# Fitting a nanobody to the helices of a barstar domain

The site posed a mixed chemical problem: leucines and alanines that invited hydrophobic packing lay among glutamates and a glutamine that needed polar partners once covered. They formed a helical surface on a barstar (barnase inhibitor) domain-containing protein from a Bryobacterales bacterium. All structures and binding effects were computed, not measured.

Target: MSLSPEQILSRLDDPGTPVVWLDPSLPQELWDELPALAAQLGYHVIDLGRSGPIFDLSSLLQAFGRLLRSSPFFDHSLPSLRDCLLAAEPDTPRGLLILFPEPDPLRQSDEAAFEEFIEVLETVDEIRRREGRPGLKAIVRD

Starting nanobody: QVQLQESGGGLVQAGGSLRLSCAASGSISDIEAMGWYRQAPGKQREFVAISLRRFTYYAGSVKGRFTISRDNAKNTVYLQMNSLEPEDTAVYYCNVLIDNKLYWGQGTQVTVSA

Here is the predicted structure of the unmutated complex.
């Protein structure tokens, strides 16, 4: 099963799909270039692949603590993460894009945290778009 | 500082061709990505072509007619536009991604008459 790079673009343009699930068989070279592609498309990129290993809720939240270091009130909880992502005001026209290239350790070791994290992302996108702001997209290797 | 200079725009009849150039100057380190974008009157800016190190992307409306290319020795990106249609009329902008920062040109007008 082989997806073309253009299929990523169509998935990102679909407003009903805040989380884009990409096949793990896609070449690593494509994954390596997603941050640059997203920047060129006009997203503010949050790349979890550069944050260290993520295998449970605590390590997921620590990764965001490093990536959101401008928010002194982030208390390393999912509700606080939601609030930080809602409050973010990137200067990029398409809003936020989160890259999660290595989700399997988290999904396998702490499935509830993974599911709750996905729900937070979907909720943030919905609320931001309802307020007339650029929403949130995520690309997750599945 | 990085400065971008577009050139090659103008007026052309439908079916014609143009080649846009975008030269980068200043403190140029490794260019990670390059792109062409356009904005027609009353519309939002849209991507036309994006060239990464390994992959190249085109908007569906221009695929097969437009070709992005680069000359790394000259720090210049090109957009060859063939089979032009009146719907291609827009201001065309280039950008480059250097050291996680995007740099934009000021744009060049392309007008395609029927």
């Amino acid at each position: 099963m082989s997806l073309s790079p253009e299929q990523i673009l169509s998935r990102l343009d679909d407003p009903g799909t805040p989380v884009v699930w990409l096949d793990p068989s896609l070449p690593q070279e494509l994954w390596d270039e997603l941050p640059a592609l997203a920047a060129q498309l006009g997203y503010h990129v949050i790349d979890l692949g550069r944050s260290g290993p993520i295998f449970d809720l605590s390590s997921l939240l620590q990764a965001f603590g490093r990536l959101l270091r401008s928010s002194p009130f982030f208390d390393h909880s999912l509700p606080s993460l939601r609030d930080c992502l809602l409050a973010a005001e990137p200067d990029t026209p398409r809003g936020l894009l989160i890259l999660f290239p290595e989700p399997d350790p988290l999904r396998q070791s702490d499935e509830a945290a993974f599911e709750e994290f996905i729900e937070v992302l979907e909720t943030v996108d919905e609320i931001r778009r309802r307020e007339g702001r650029p929403g949130l997209k995520a690309i997750v290797r599945d | 500082q990085v400065q971008l200079q577009e050139s090659g725009g103008g007026l052309v009849q439908a079916g014609g061709s143009l080649r846009l150039s975008c030269a980068a100057s200043g403190s140029i380190s490794d260019i990670e990505a390059m792109g062409w974008y356009r904005q027609a009157p009353g519309k939002q800016r849209e991507f036309v072509a994006i060239s990464l190190r390994r992959f190249t992307y085109y908007a569906g409306s221009v695929k097969g007619r437009f070709t992005i290319s680069r000359d790394n020795a000259k720090n210049t990106v090109y957009l060859q536009m063939n089979s032009l249609e009146p719907e291609d009329t827009a201001v065309y902008y280039c950008n480059v991604l250097i050291d996680n920062k995007l740099y934009w040109g000021q744009g060049t007008q392309v007008t395609v008459s029927a």

Numbering ran sequentially along each chain, without an antibody scheme. In the starting model, the binder's CDR2 lay across target Glu33 and Leu37, while CDR1, CDR3 and the framework met around target Gln40.

## The CDR2 face and the surroundings of target Gln40

Introducing L52Y/R54K gave a large decline in predicted binding relative to the start. Binder Leu52 had packed against target Glu33, Ala36 and Leu37, and binder Arg54 against Glu29 and Glu33. The variant had no reliable pose. Tyrosine may have crowded the helix, but neither replacement was tested alone.

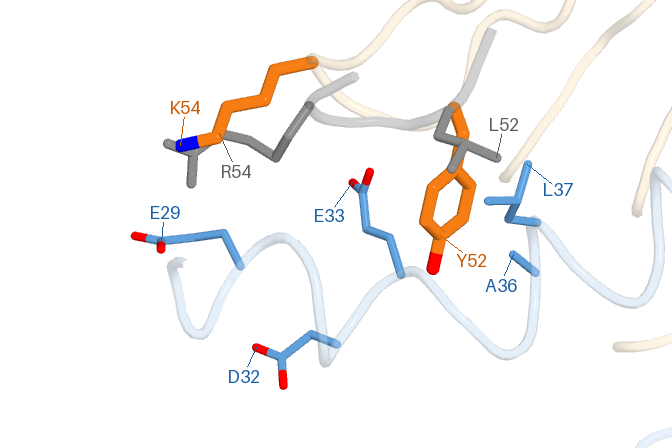
L52Y/R54K laid onto the earlier pose, with old side chains gray, new ones orange, and target residues, including Glu29, Glu33 and Leu37, blue. These views use one predicted model apiece and draw its polar contacts as dashes; some don't hold up in repeat predictions, and the text doesn't count them.

According to the prediction, G35R/Y58Q bound far worse than the start, still the best design so far. Binder Gly35 had only grazed target Gln40, as binder Tyr58 had target Leu9. Those faint contacts did not explain why the complex could no longer be modelled with confidence.

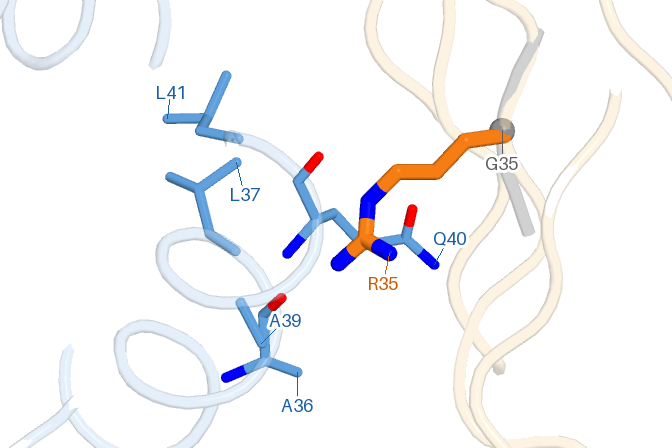
G35R overlaid on the earlier pose near target Leu37, Gln40 and Leu41.

With L97I, the complex was expected to form much less readily. Binder Leu97 in CDR3 had rested on target Ala36, and the isoleucine design found no dependable placement. Since size and hydrophobicity were conserved, branching closer to the backbone may have spoiled the fit.

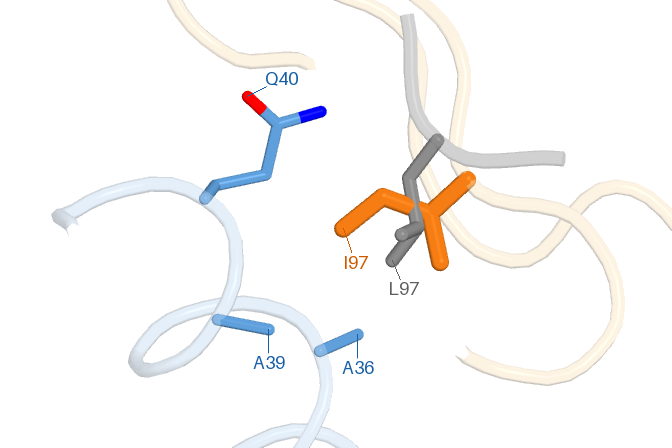
L97I beside target Ala36, Ala39 and Gln40.

T56Y/L97P brought a steep fall in computed binding. Binder Thr56 had made no lasting contact, whereas Leu97 had touched target Ala36. No trustworthy pose emerged. Proline, like isoleucine, restricts the backbone and could have distorted CDR3, although the tyrosine might also have contributed.

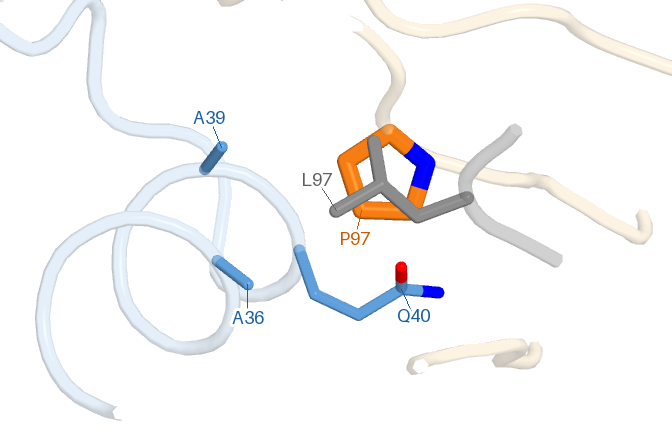
L97P with target Ala36, Ala39 and Gln40.

The L52Y/Y57R design was predicted to bind far more weakly than the start. Binder Tyr57 had covered target Pro5, Leu9 and Leu37, sharing the last with binder Leu52. The new contacts were uncertain. A charge on that nonpolar patch, extra bulk at position 52, or both could have been responsible.

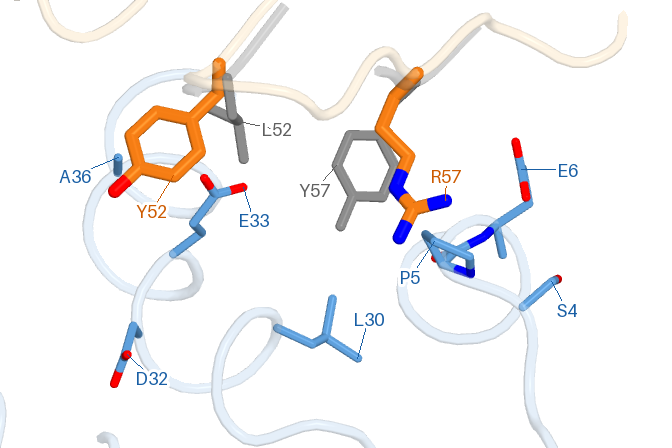
L52Y/Y57R on the earlier pose, near target Pro5, Glu6, Glu33 and Ala36.

After G35L/R54T, the modelled complex formed much less readily. Binder Gly35 had sat at the edge of target Gln40, and binder Arg54 along target Glu29 and Glu33. With no credible pose, crowding by leucine could not be separated from lost packing by the shorter threonine.

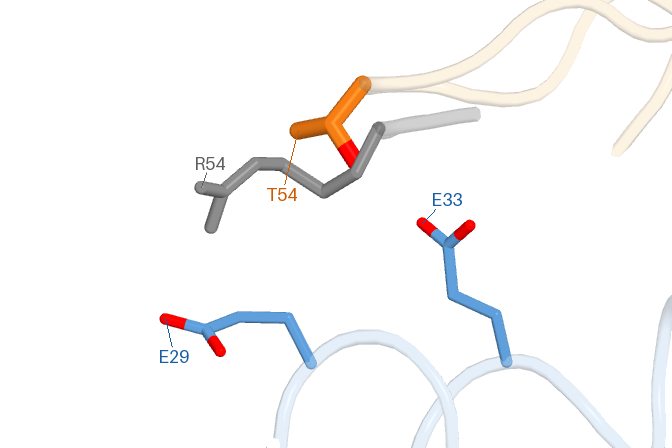
R54T superimposed on the earlier pose beside target Glu29 and Glu33.

Introducing I50F/Y58F sharply reduced predicted binding. Binder Ile50 had nestled among target Leu37, Gln40 and Leu41, while binder Tyr58 had hardly met the target. The design could not be placed reliably. A ring at the central position seemed the likelier cause, though the pair left this open.

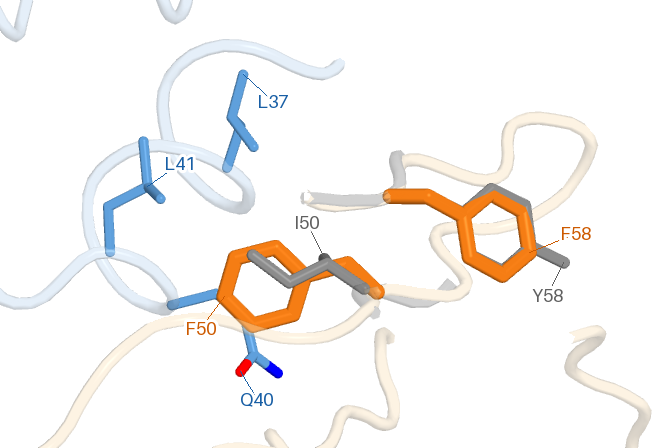
I50F/Y58F laid onto the earlier pose with target Leu37, Gln40 and Leu41.

By the prediction, I50Y alone bound far worse than the start. Isoleucine's packing against target Leu37, Gln40 and Leu41 gave way to no convincing arrangement. Together with the phenylalanine design, this suggested that the space suited a compact aliphatic side chain better than a ring.

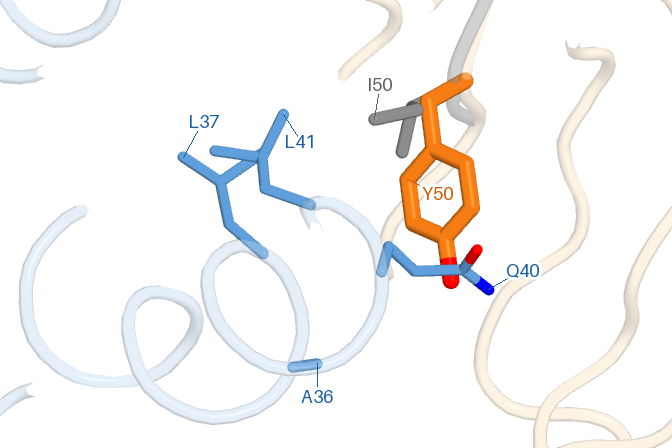
I50Y on the earlier pose among target Ala36, Leu37, Gln40 and Leu41.

With G35R alone, the complex was predicted to form far less readily. Glycine had only brushed target Gln40, yet arginine left no secure pose. As the leucine design had also fared badly, glycine's value probably lay in the room it left.

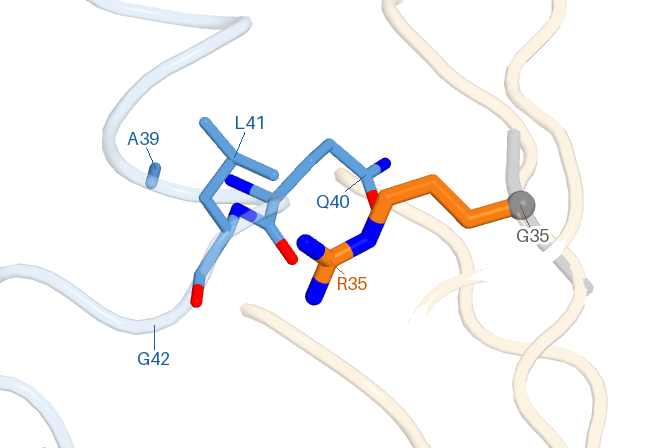
G35R overlaid on the earlier pose by target Ala39, Gln40, Leu41 and Gly42.

## CDR2 and the target's glutamates

Introducing R54H gave an improvement in predicted binding. Binder His54 kept arginine's packing against target Glu29 and Glu33 and its backbone hydrogen bond to Glu33, and added a side-chain hydrogen bond to that glutamate. The compact ring apparently positioned a donor better than the long, flexible arginine had. R54H was carried forward.

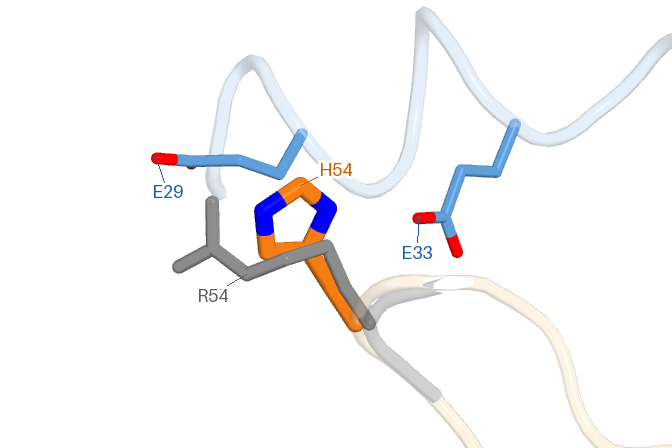
R54H beside target Glu29 and Glu33.

The G35R/F55L design was computed to bind far worse than the best design so far, which now held His54. Binder Phe55 had lain against target Glu29 and Leu30, its backbone bonded to Glu33, and binder Gly35 had skimmed target Gln40. No reliable pose remained. G35R had been damaging alone, so little could be concluded about F55L.

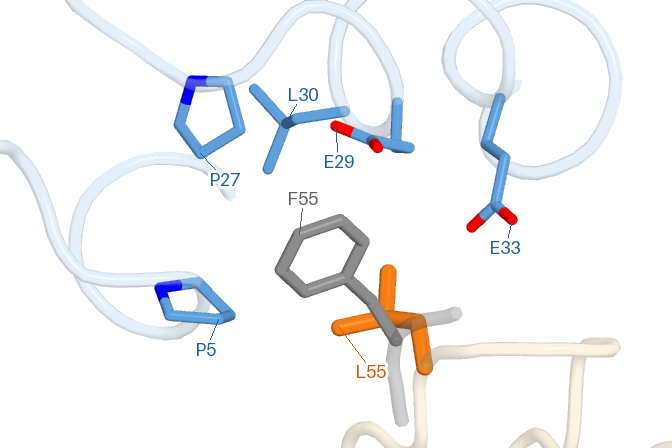
F55L on the earlier pose near target Pro5, Glu29, Leu30 and Glu33.

Once the binder carried L52M/R53I, its complex was expected to form much less readily. Binder Leu52 had covered target Glu33, Ala36 and Leu37, and binder Arg53 had bonded to Glu33 through its backbone. The new arrangement was unresolved. Flexible methionine may have packed less snugly, or branched isoleucine may have shifted the loop.

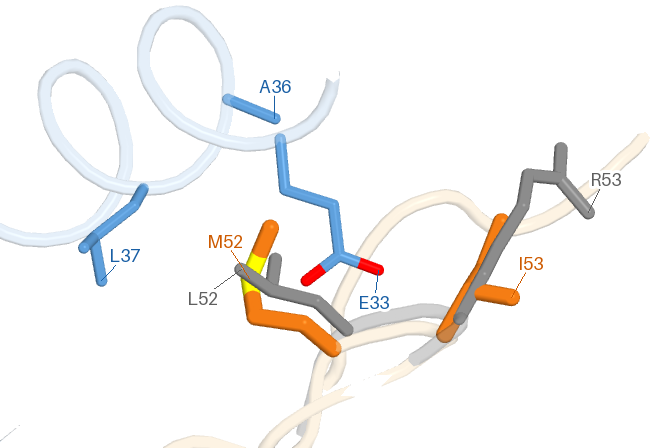
L52M/R53I with target Glu33, Ala36 and Leu37.

R53K/Y57V produced a gain in computed binding. Binder Lys53 kept the backbone bond to target Glu33. Binder Val57 touched target Pro5 and Glu6, giving up tyrosine's reach to Leu9 and Leu37. The backbones of binder Tyr58 and Ala33 gained hydrogen bonds to target Glu6 and Gln40 respectively, the latter restoring a bond seen at the start. Binder Leu97 reached target Ala39, while binder Ile50 and His54 lost their respective packing against Leu37 and Glu33.

The smaller valine may have let the binder settle differently, but neither replacement could be credited alone. Both were carried forward with R54H.

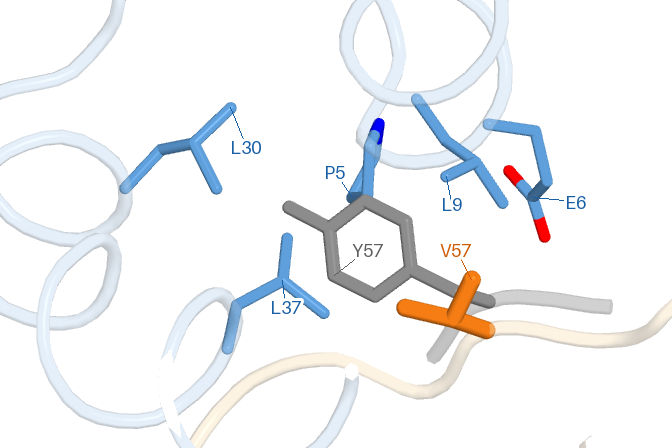
Y57V among target Pro5, Glu6, Leu9 and Leu37.

## The loops along the helix bearing target Gln40

According to the prediction, L52G/N95Y bound far worse than the best design so far. Binder Leu52 had packed on the target helix, and binder Asn95 had hydrogen-bonded to target Gln40. The variant lacked a dependable pose. Glycine removed a hydrophobic side chain and tyrosine displaced a small amide, and either could have been costly.

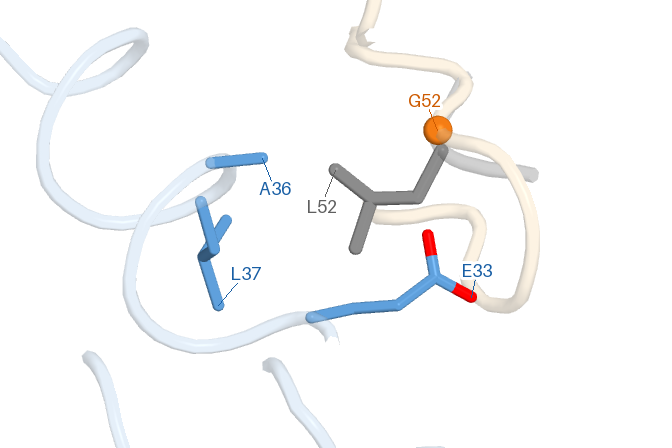
L52G laid onto the earlier pose at target Glu33, Ala36 and Leu37.

With A33M, the modelled complex formed far less readily. Binder Ala33 had both touched target Gln40 and bonded to it through the backbone. The methionine design could not be positioned confidently, perhaps because the longer side chain prevented so close an approach.

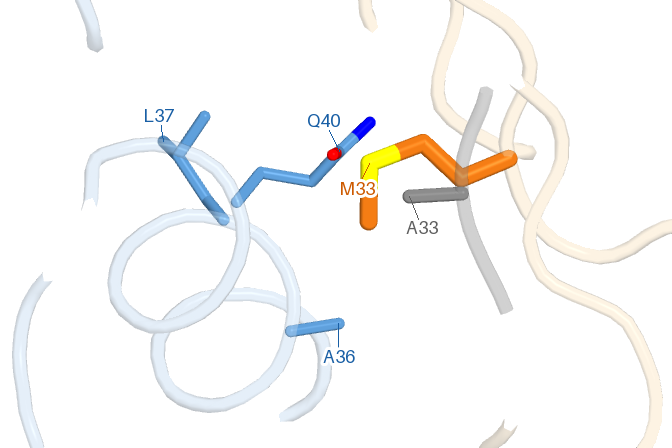
A33M beside target Ala36, Leu37 and Gln40.

Introducing L52S/F55K caused a large drop in predicted binding. Binder Leu52 had met target Glu33, Ala36 and Leu37, and binder Phe55 by then lay against target Pro5, Glu29 and Leu30. No credible complex emerged, plausibly because polar side chains replaced hydrophobic packing, though their separate effects were unknown.

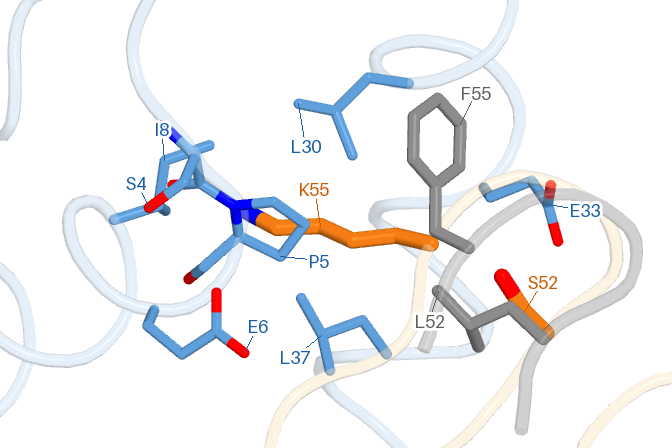
L52S/F55K on the earlier pose near target Pro5, Leu30, Glu33 and Leu37.

The L102Y design was predicted to bind far worse than the best design so far. Binder Leu102 had touched target Gln40. Tyrosine kept that contact, reached Ala39 and bonded to the Gln40 backbone, while binder His54 regained packing against target Glu33. However, the backbone bonds from binder Ala33 to target Gln40 and from binder Tyr58 to target Glu6 disappeared. The local gains may have come at the cost of the binder's overall seating.

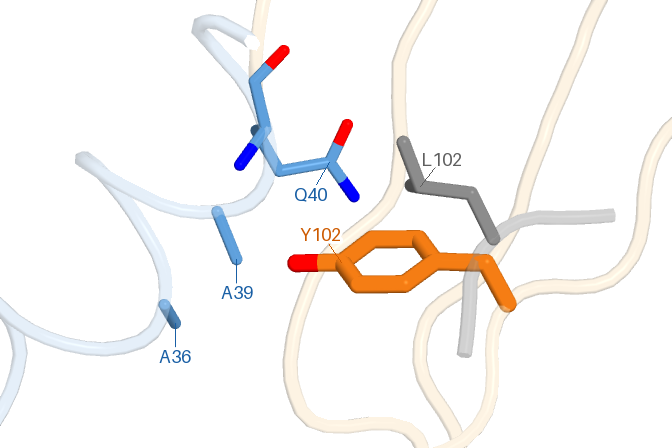
L102Y with target Ala36, Ala39 and Gln40.

## The whole interface

The best design overall was R54H/R53K/Y57V. It was predicted to bind far better than the start, with a moderately confident interface.

Final nanobody: QVQLQESGGGLVQAGGSLRLSCAASGSISDIEAMGWYRQAPGKQREFVAISLKHFTVYAGSVKGRFTISRDNAKNTVYLQMNSLEPEDTAVYYCNVLIDNKLYWGQGTQVTVSA

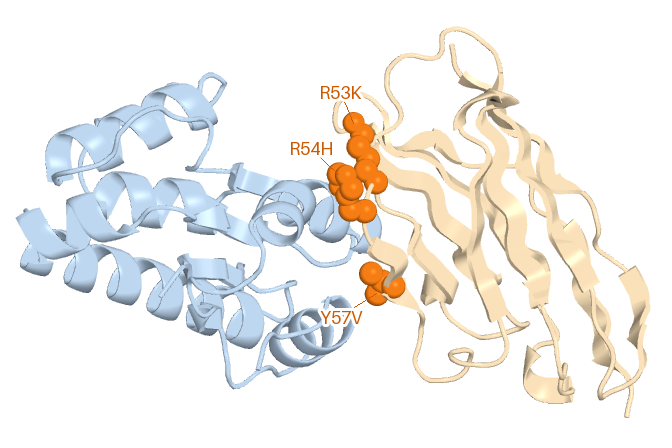
The final complex, with the target pale blue, the binder pale orange and the side chains changed by R53K/R54H/Y57V as orange spheres.

The predictions favored a binder that surrounded target Gln40 with hydrogen bonds from Tyr37, Asn95 and the Ala33 backbone, and kept positions 33 and 35 small. Binder Phe47, Ile50, Leu52, Phe55, Leu97 and Leu102 supplied hydrophobic packing. Target Glu33 was best served by histidine at binder position 54 and the neighbouring backbone, and target Glu6 by the binder's Tyr58 backbone and a salt bridge from Lys63. Lysine at 53 and the compact valine at 57 were favored as a pair.

The predictions argued against bulk at binder positions 33 and 35, aromatic rings at 50, tyrosine at 102 and even isoleucine at 97. Every design that replaced Leu52 also fared badly, though always alongside another replacement. Overall, they favored closely fitting side chains and well-placed hydrogen bond donors over added size.